# Editing a nanobody against a Methanosarcina protein adenylyltransferase

A methionine at the very start of the target chain lies against the nanobody, offering both a flexible, nonpolar side chain and a backbone for hydrogen bonding. It belongs to a protein adenylyltransferase from Methanosarcina, at a site built from helices and loops. All structures and binding outcomes here are computed predictions, not laboratory measurements.

Target: MQTAEEREELFRKISSFLKKYGATRVSIFGSYVRGEEKPESDIDVLVEFADRKSLLTLVNIELELSDYLGIKVDLLTEKSISPYLIDGIKKEAKVISE

Starting nanobody: QVQLQESGGGLVQAGGSLRLSCTVSGRTSDDRSMGWFRQAAGKGREFVAAMNWKSAISYHTDSVKGRFTISKDSAKNTMYLQMNSLKPEDTAVYYCAHRPNGRITRNEAEYDNWGQGTQVTVSS

Folding the sequences together gives this model.
Amino acid sequence: MQTAEEREELFRKISSFLKKYGATRVSIFGSYVRGEEKPESDIDVLVEFADRKSLLTLVNIELELSDYLGIKVDLLTEKSISPYLIDGIKKEAKVISE
Amino acid sequence: QVQLQESGGGLVQAGGSLRLSCTVSGRTSDDRSMGWFRQAAGKGREFVAAMNWKSAISYHTDSVKGRFTISKDSAKNTMYLQMNSLKPEDTAVYYCAHRPNGRITRNEAEYDNWGQGTQVTVSS
């Protein structure tokens, strides 16, 4: 498991990266918020952009961020999340940049 | 070919500290990850820590969390393992390992290159 300092550094790198693509809000959810992550765990990121991004652009951003971190990133927007799941995700999410 | 050389092992009393180094030579890229594994006498090799080289994002196994810190010096192409608050159960041969993939993993079979190991002995 990562220390609190290691987790905060990871979150800082994620937010800095995504802000270069116009992210206006970045949140983390899932195992990385609960402190349950393993090195092979995906990191779940909820992102809002100022301008709409195409699906292809979102996939490219996700892959570039994953390659940079060495951790698989699941990059999600509110529109990409099932209506049945979004409320639970928002309750759990930790905002790391806005 | 990638070659790895560990150093910094030795004998230390419980509660003490050591810093291990792993110097990397040969053809490497920034799209790699590096790890530390250890093997106690009569046991299998177990994961200790790993890092993505480009970003320095790292992971430590639970038994060493808060006591061991993996780090790097990019200019020297060297990875370190700072080991504090050492316990007798930390006694093992410590190996550094290289993976030509930035994705961090605990699975030793995923690492392509290994050092010869350095002995760490923690006396009670």

Numbering runs sequentially along each chain, not by an antibody scheme. Edits are always in the binder, and each mutant is made from and compared with the reference, the best design so far.

## 1. I104M

Problem: In CDR3, I104 rests on target P39 and shares a backbone hydrogen bond with target G70. Could you help me understand how I104M affects recognition?

Solution: Predicted recognition improves, and the edit is kept. M104 retains the backbone bond and trades target P39 for I71. Binder Y59 gains contact with target Q2 and a hydrogen bond to Y32, losing its bond to the M1 backbone. Unbranched methionine may let the surrounding interface settle differently.

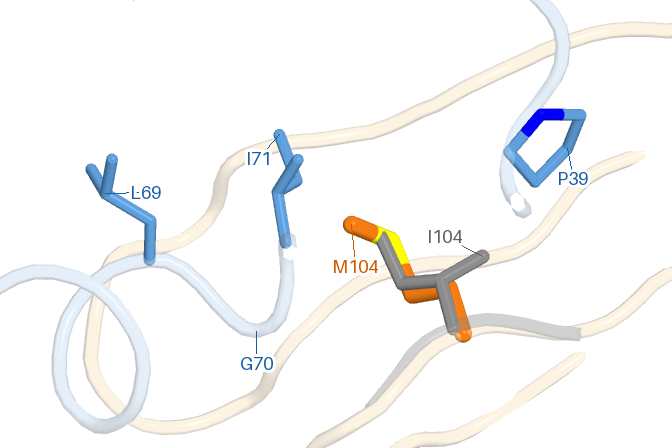
I104M near target P39, G70 and I71, with the old side chain gray, the new one orange and target residues blue. These views use one predicted model apiece and draw its polar contacts as dashes; only those that persist from model to model count as bonds in the text.

## 2. Y59H and R103S

Problem: Y59 in CDR2 touches target M1, Q2, Y32, K38, P39 and I71, while R103 in CDR3 lies along target G70, I71 and K72. How does binding shift, if at all, with Y59H and R103S?

Solution: Predicted binding shifts sharply downward, so the reference stays. The mutant has no reliable placement on the target. Both replacements are smaller and may leave gaps, but their effects cannot be separated.

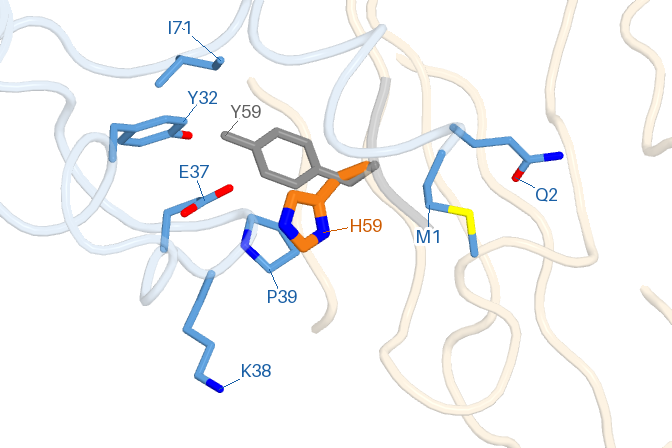
Y59H beside target M1, Y32, P39 and I71.

## 3. K54W, Y59W and M104R

Problem: K54 in CDR2 meets target Y68, Y59 hydrogen-bonds to target Y32, and M104 touches target I71. Can K54W, Y59W and M104R be regarded as beneficial?

Solution: No, they are predicted to be highly detrimental and are dropped. No dependable complex emerges. The tryptophans may crowd the interface, or arginine may bring charge too near nonpolar target I71.

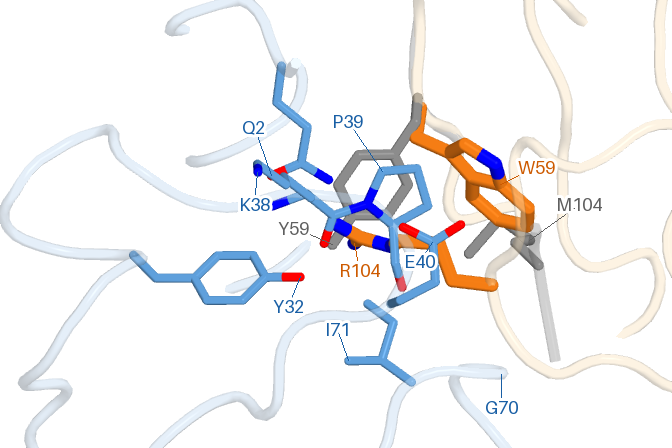
Y59W and M104R, overlaid on the earlier pose, near target Y32, P39 and I71.

## 4. S55N, G102Y and R106T

Problem: S55 in CDR2 hydrogen-bonds to the target backbone at Y68 and L69. In CDR3, G102 grazes target G70, while R106 touches target K38 and P39 and forms a salt bridge with E40. Is combining S55N, G102Y and R106T an upgrade?

Solution: No, it is a large predicted downgrade, and the reference stands. The mutant's position is uncertain. Replacing glycine with tyrosine could distort CDR3, though no edit is isolated.

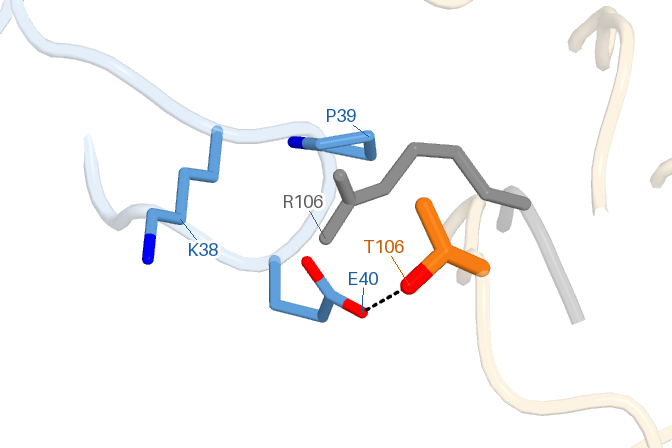
R106T beside target K38, P39 and E40.

## 5. N52W and Y59F

Problem: N52 in CDR2 sits against target L69 and G70, and Y59 hydrogen-bonds to target Y32. How does a mutant with N52W and Y59F compare with the reference?

Solution: It is predicted to outperform the reference, and both edits carry forward. W52 keeps the old contacts and adds hydrogen bonds to the target backbone at D67 and Y68. F59 loses the Y32 bond but keeps its neighbours and adds target E37. Binder M104 loses its bond to target G70, and R103 its contact with target I71. Tryptophan's reach, a less polar ring at 59, or both may outweigh these losses.

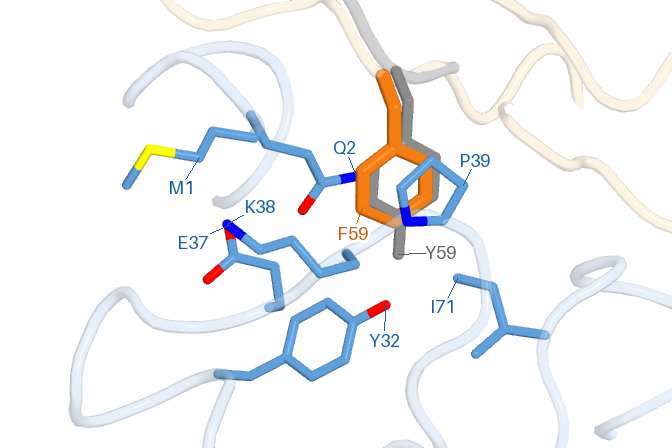
Y59F among target Y32, E37, P39 and I71.

## 6. W52L, R103Q and R106A

Problem: Binder W52 bonds to the target backbone, while R103 and R106 form salt bridges with target D67 and E40, respectively. What do W52L, R103Q and R106A do to recognition?

Solution: Predicted recognition suffers greatly, and none is kept. There is no trustworthy structure to inspect, but leucine lacks tryptophan's hydrogen-bond donor, and neither glutamine nor alanine can form a salt bridge. These losses may add up.

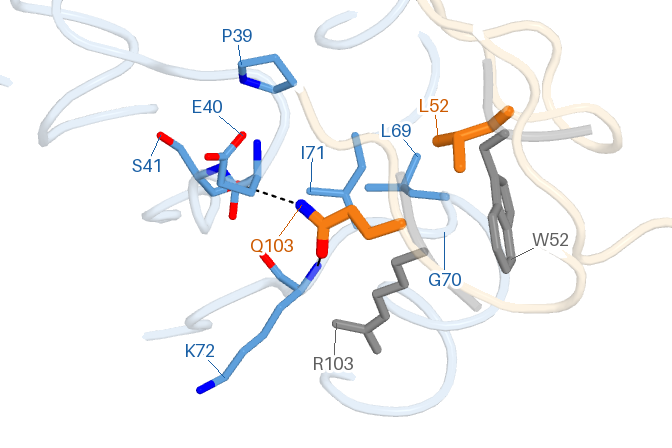
R103Q and W52L near target L69, G70, I71 and K72.

## 7. K54R and R106S

Problem: K54 leans on target Y68. R106 pairs with target E40 but also sits near the target's positively charged K38. Could you tell me how binding shifts with K54R and R106S?

Solution: Predicted binding shifts upward, making this the reference. R54 still meets target Y68. S106 gives up the salt bridge but hydrogen-bonds to target E40 through backbone and side chain. Binder S55 gains contact with target L69, and binder I57 and R103 with target I71. Relief of repulsion from K38 is plausible, although K54R may contribute.

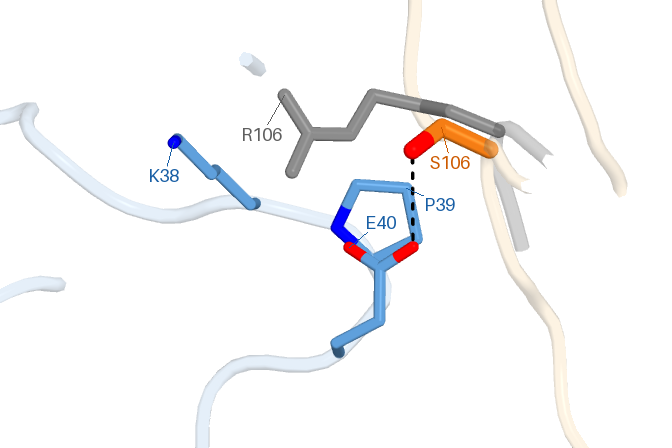
R106S beside target K38, P39 and E40.

## 8. F59Y

Problem: F59 nestles among target Q2, Y32, E37, K38, P39 and I71. Can F59Y be regarded as beneficial for engaging the target?

Solution: No, it is predicted to be detrimental, so F59 stays. Tyrosine restores the hydrogen bond to target Y32 and touches M1, so the contacts alone do not explain the decline. Stripping water from the hydroxyl may cost more than its bond repays.

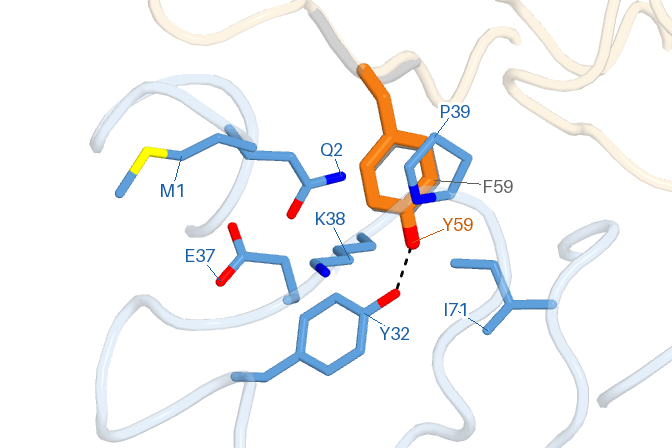
F59Y among target M1, Y32, P39 and I71.

## 9. R54T, I57P and R103N

Problem: R54 touches target Y68, I57 in CDR2 rests against target L10, K13 and I71, and R103 pairs with target D67. Do R54T, I57P and R103N make an upgrade?

Solution: No, they make a steep predicted downgrade and are discarded. The mutant finds no convincing position. Proline may bend CDR2, and the shorter residues at 54 and 103 may not reach their partners.

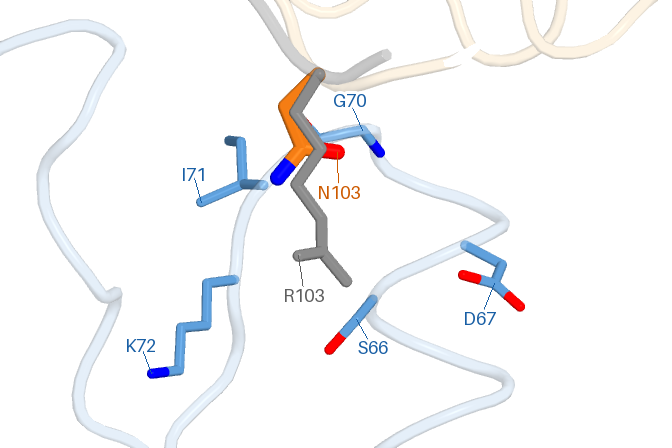
R103N, overlaid on the earlier pose, near target D67, G70 and K72.

## 10. S55D, S58L and R103E

Problem: S55 bonds to the backbone of target L69, S58 in CDR2 bonds to target Q2 and E6, and R103 pairs with target D67. How do S55D, S58L and R103E fare against the reference?

Solution: The mutant is expected to underperform by far and is set aside. Its binding geometry is unresolved. The new acids could be repelled by backbone carbonyls and target D67, while leucine cannot replace serine's bond to target E6.

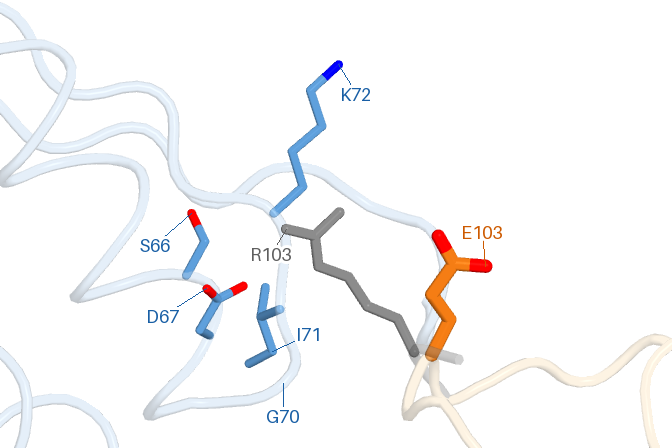
R103E, overlaid on the earlier pose, near target D67, I71 and K72.

## 11. N107K and E110L

Problem: In CDR3, N107 only brushes target E40, and E110 has no lasting target contact. Could you explain the effect of N107K and E110L on recognition?

Solution: Predicted recognition looks essentially the same, and the reference is unchanged. K107 still only skims target E40, L110 finds no steady partner, and binder S58 loses its bond to target E6. Both edited positions seem too peripheral for their charges to matter much.

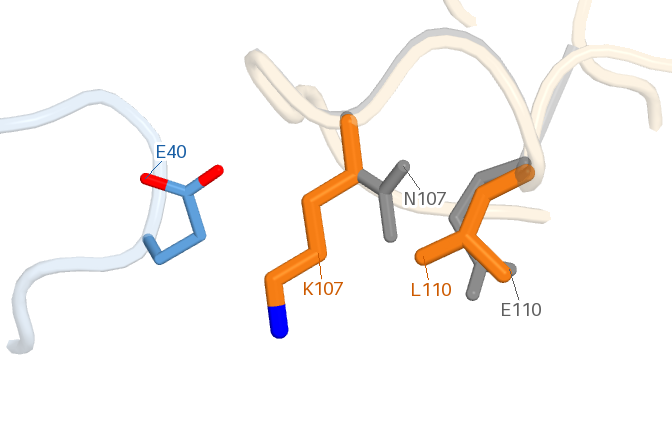
N107K and E110L with target E40.

## 12. I57K

Problem: I57 lies against target L10, K13 and I71. Which way, if either, does binding shift with I57K?

Solution: Predicted binding shifts far downward, so I57 remains. The mutant cannot be placed reliably, and here a single edit is responsible. Lysine probably puts a charge against nonpolar target L10 and I71 while repelling target K13.

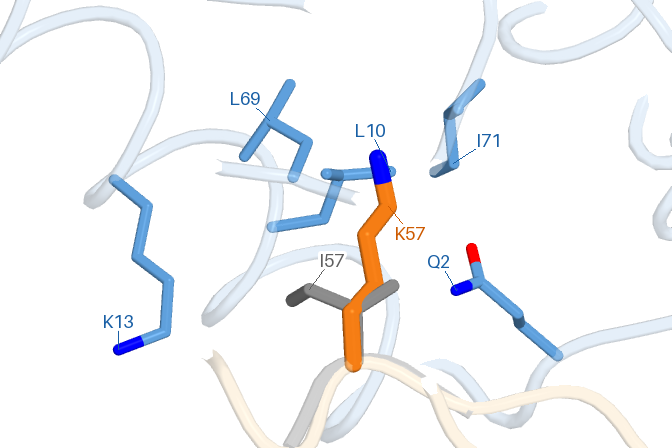
I57K, overlaid on the earlier pose, near target L10, K13 and I71.

## 13. S58T and M104W

Problem: S58 bonds to target Q2 and E6, while M104 now makes only glancing contact around target P39, E40 and L69 to I71. Are S58T and M104W beneficial?

Solution: No, the pair is predicted to be strongly detrimental and is not kept. No clear arrangement emerges. Light contact need not mean spare room for tryptophan, and threonine's branch could also disturb CDR2.

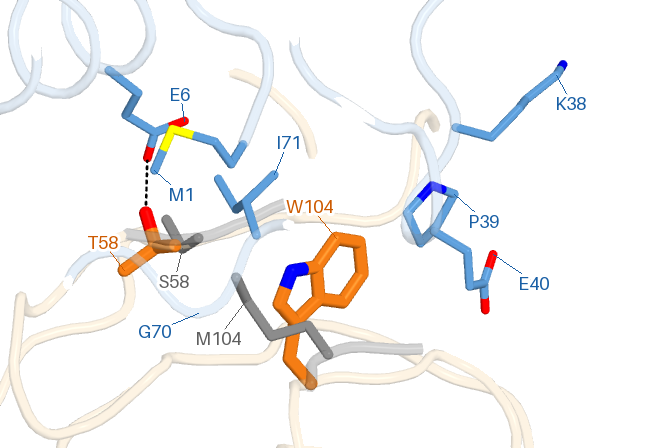
M104W and S58T near target E6, P39, G70 and I71.

## 14. F59M, M104L and S106H

Problem: F59 sits among target Y32, P39 and I71, M104 grazes the same patch, and S106 bonds to target E40. Is the mutant with F59M, M104L and S106H an upgrade?

Solution: No, it is a large computed downgrade, and the reference holds. Its contacts cannot be read with confidence. Losing the flat ring at 59 is one possible cause, and altered shapes in CDR3 are another.

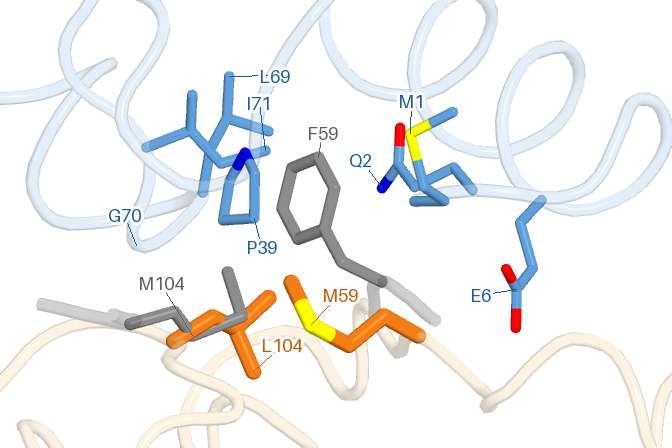
F59M and M104L near target M1, P39, G70 and I71.

## 15. D31N, S106T and A109D

Problem: D31 in CDR1 lightly touches target D67, S106 bonds to target E40, and A109 in CDR3 has no steady partner. How would you rate D31N, S106T and A109D against the reference?

Solution: The mutant is predicted to outperform the reference and replaces it. T106 keeps the E40 bonds and adds contact with target P39. N31 and D109 remain peripheral, while binder F47 loses target P39 and F59 loses target E37. Threonine's methyl group may help, as may removing a negative charge near target D67, but neither is tested alone.

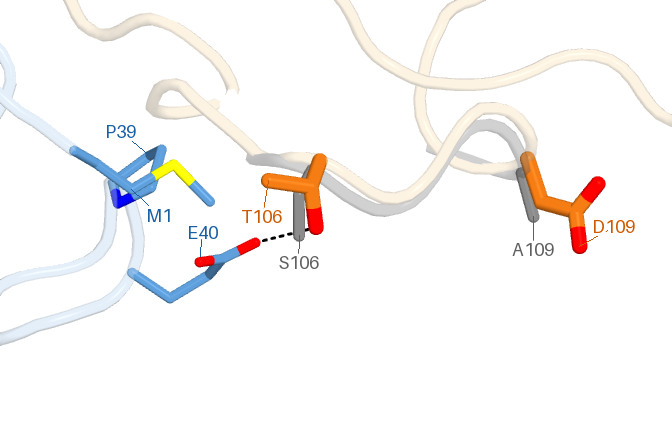
S106T and A109D with target M1, P39 and E40.

## 16. S58R

Problem: S58 hydrogen-bonds to target Q2 through its backbone and to target E6 through its hydroxyl. Could you help me see what S58R does to recognition?

Solution: Predicted recognition improves, and the edit is adopted. R58 keeps the backbone bond, lies along target E6 and forms salt bridges with E6 and E9. Binder I57 gains target L69, and M104 gains target G70. A long, positive side chain appears well matched to this acidic helix face.

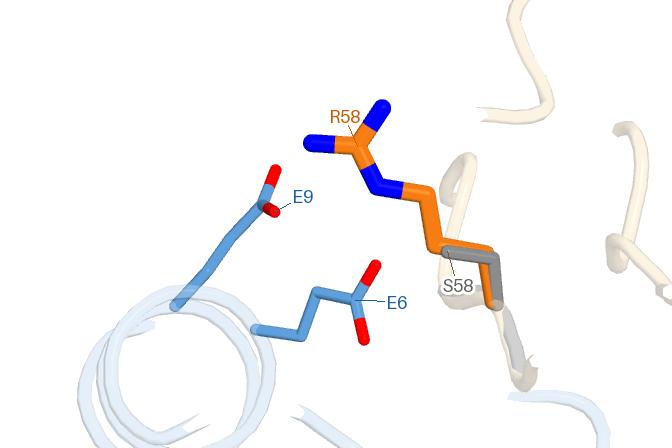
S58R beside target E6 and E9.

## 17. F59V and R103N

Problem: F59 touches target M1, Q2, Y32, K38, P39 and I71, and R103 runs along target G70 to K72. How does binding shift, if at all, with F59V and R103N?

Solution: Predicted binding shifts steeply downward, and both edits are dropped. The modelled complex is unreliable. Both side chains shrink, so either could leave target surface uncovered.

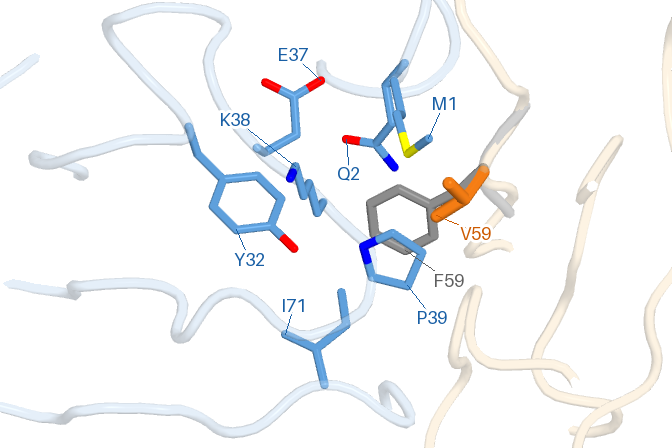
F59V, overlaid on the earlier pose, near target Y32, P39 and I71.

## 18. F59E and R103W

Problem: F59 occupies the patch around target Y32 and P39, and R103 covers target G70 to K72. Can F59E and R103W be regarded as beneficial?

Solution: No, they are predicted to be severely detrimental, and the reference stays. No credible placement is found. Glutamate may bury a charge where a nonpolar ring sat, and tryptophan may fit poorly along arginine's path.

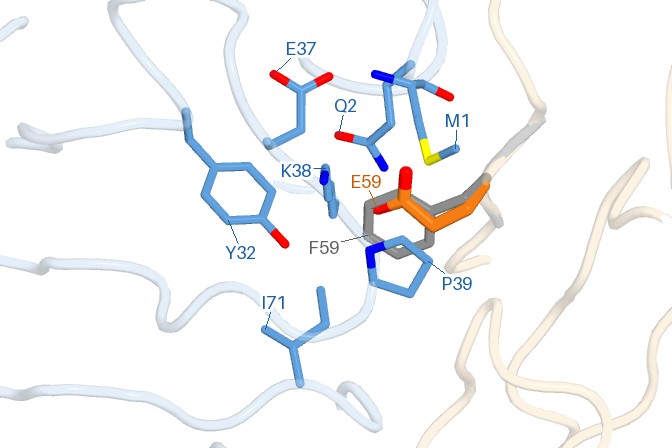
F59E, overlaid on the earlier pose, near target Y32, E37 and P39.

## What this target wants from a binder

The best design is mutant 16, predicted to bind far better than the start, with a confidently modelled interface. It carries D31N, N52W, K54R, S58R, Y59F, I104M, R106T and A109D.

Final nanobody: QVQLQESGGGLVQAGGSLRLSCTVSGRTSDNRSMGWFRQAAGKGREFVAAMWWRSAIRFHTDSVKGRFTISKDSAKNTMYLQMNSLKPEDTAVYYCAHRPNGRMTTNEDEYDNWGQGTQVTVSS

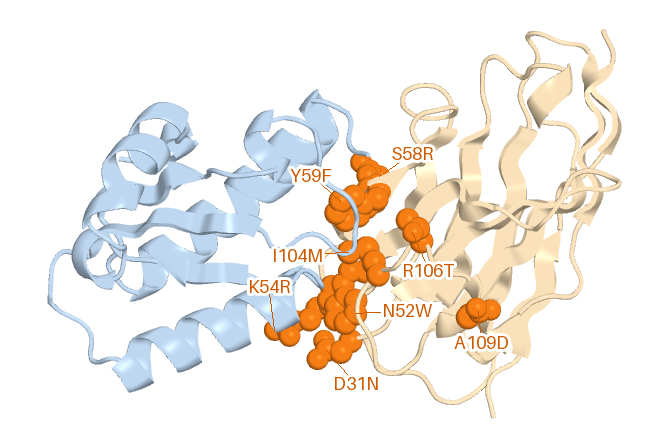
The final complex, with the target pale blue, the binder pale orange and side chains that differ from the start as orange spheres.

The predictions favor a CDR2 that combines nonpolar packing with well-placed charge. Single edits support isoleucine over lysine at 57, against target L10 and I71; phenylalanine over tyrosine at 59, among target Y32, P39 and I71; and arginine over serine at 58, facing target E6 and E9. Binder W52, R54 and S55 hold the helix end around target Y68, though their individual value is untested. Framework F47, H60 and K65 meet the target's opening methionine.

In CDR3, the predictions favor flexible methionine over isoleucine at 104. Combined edits suggest a small hydroxyl-bearing residue at 106, joining binder T105 in bonding to target E40. Arginine at 103, along target G70 to K72, is prudent to keep: every mutant replacing it fares far worse, although each also carries other edits.

The predictions argue most directly against lysine at 57 and a ring hydroxyl at 59. Less certainly, they discourage small or charged residues at 59, bulky ones at 104, and like charges facing each other across the interface.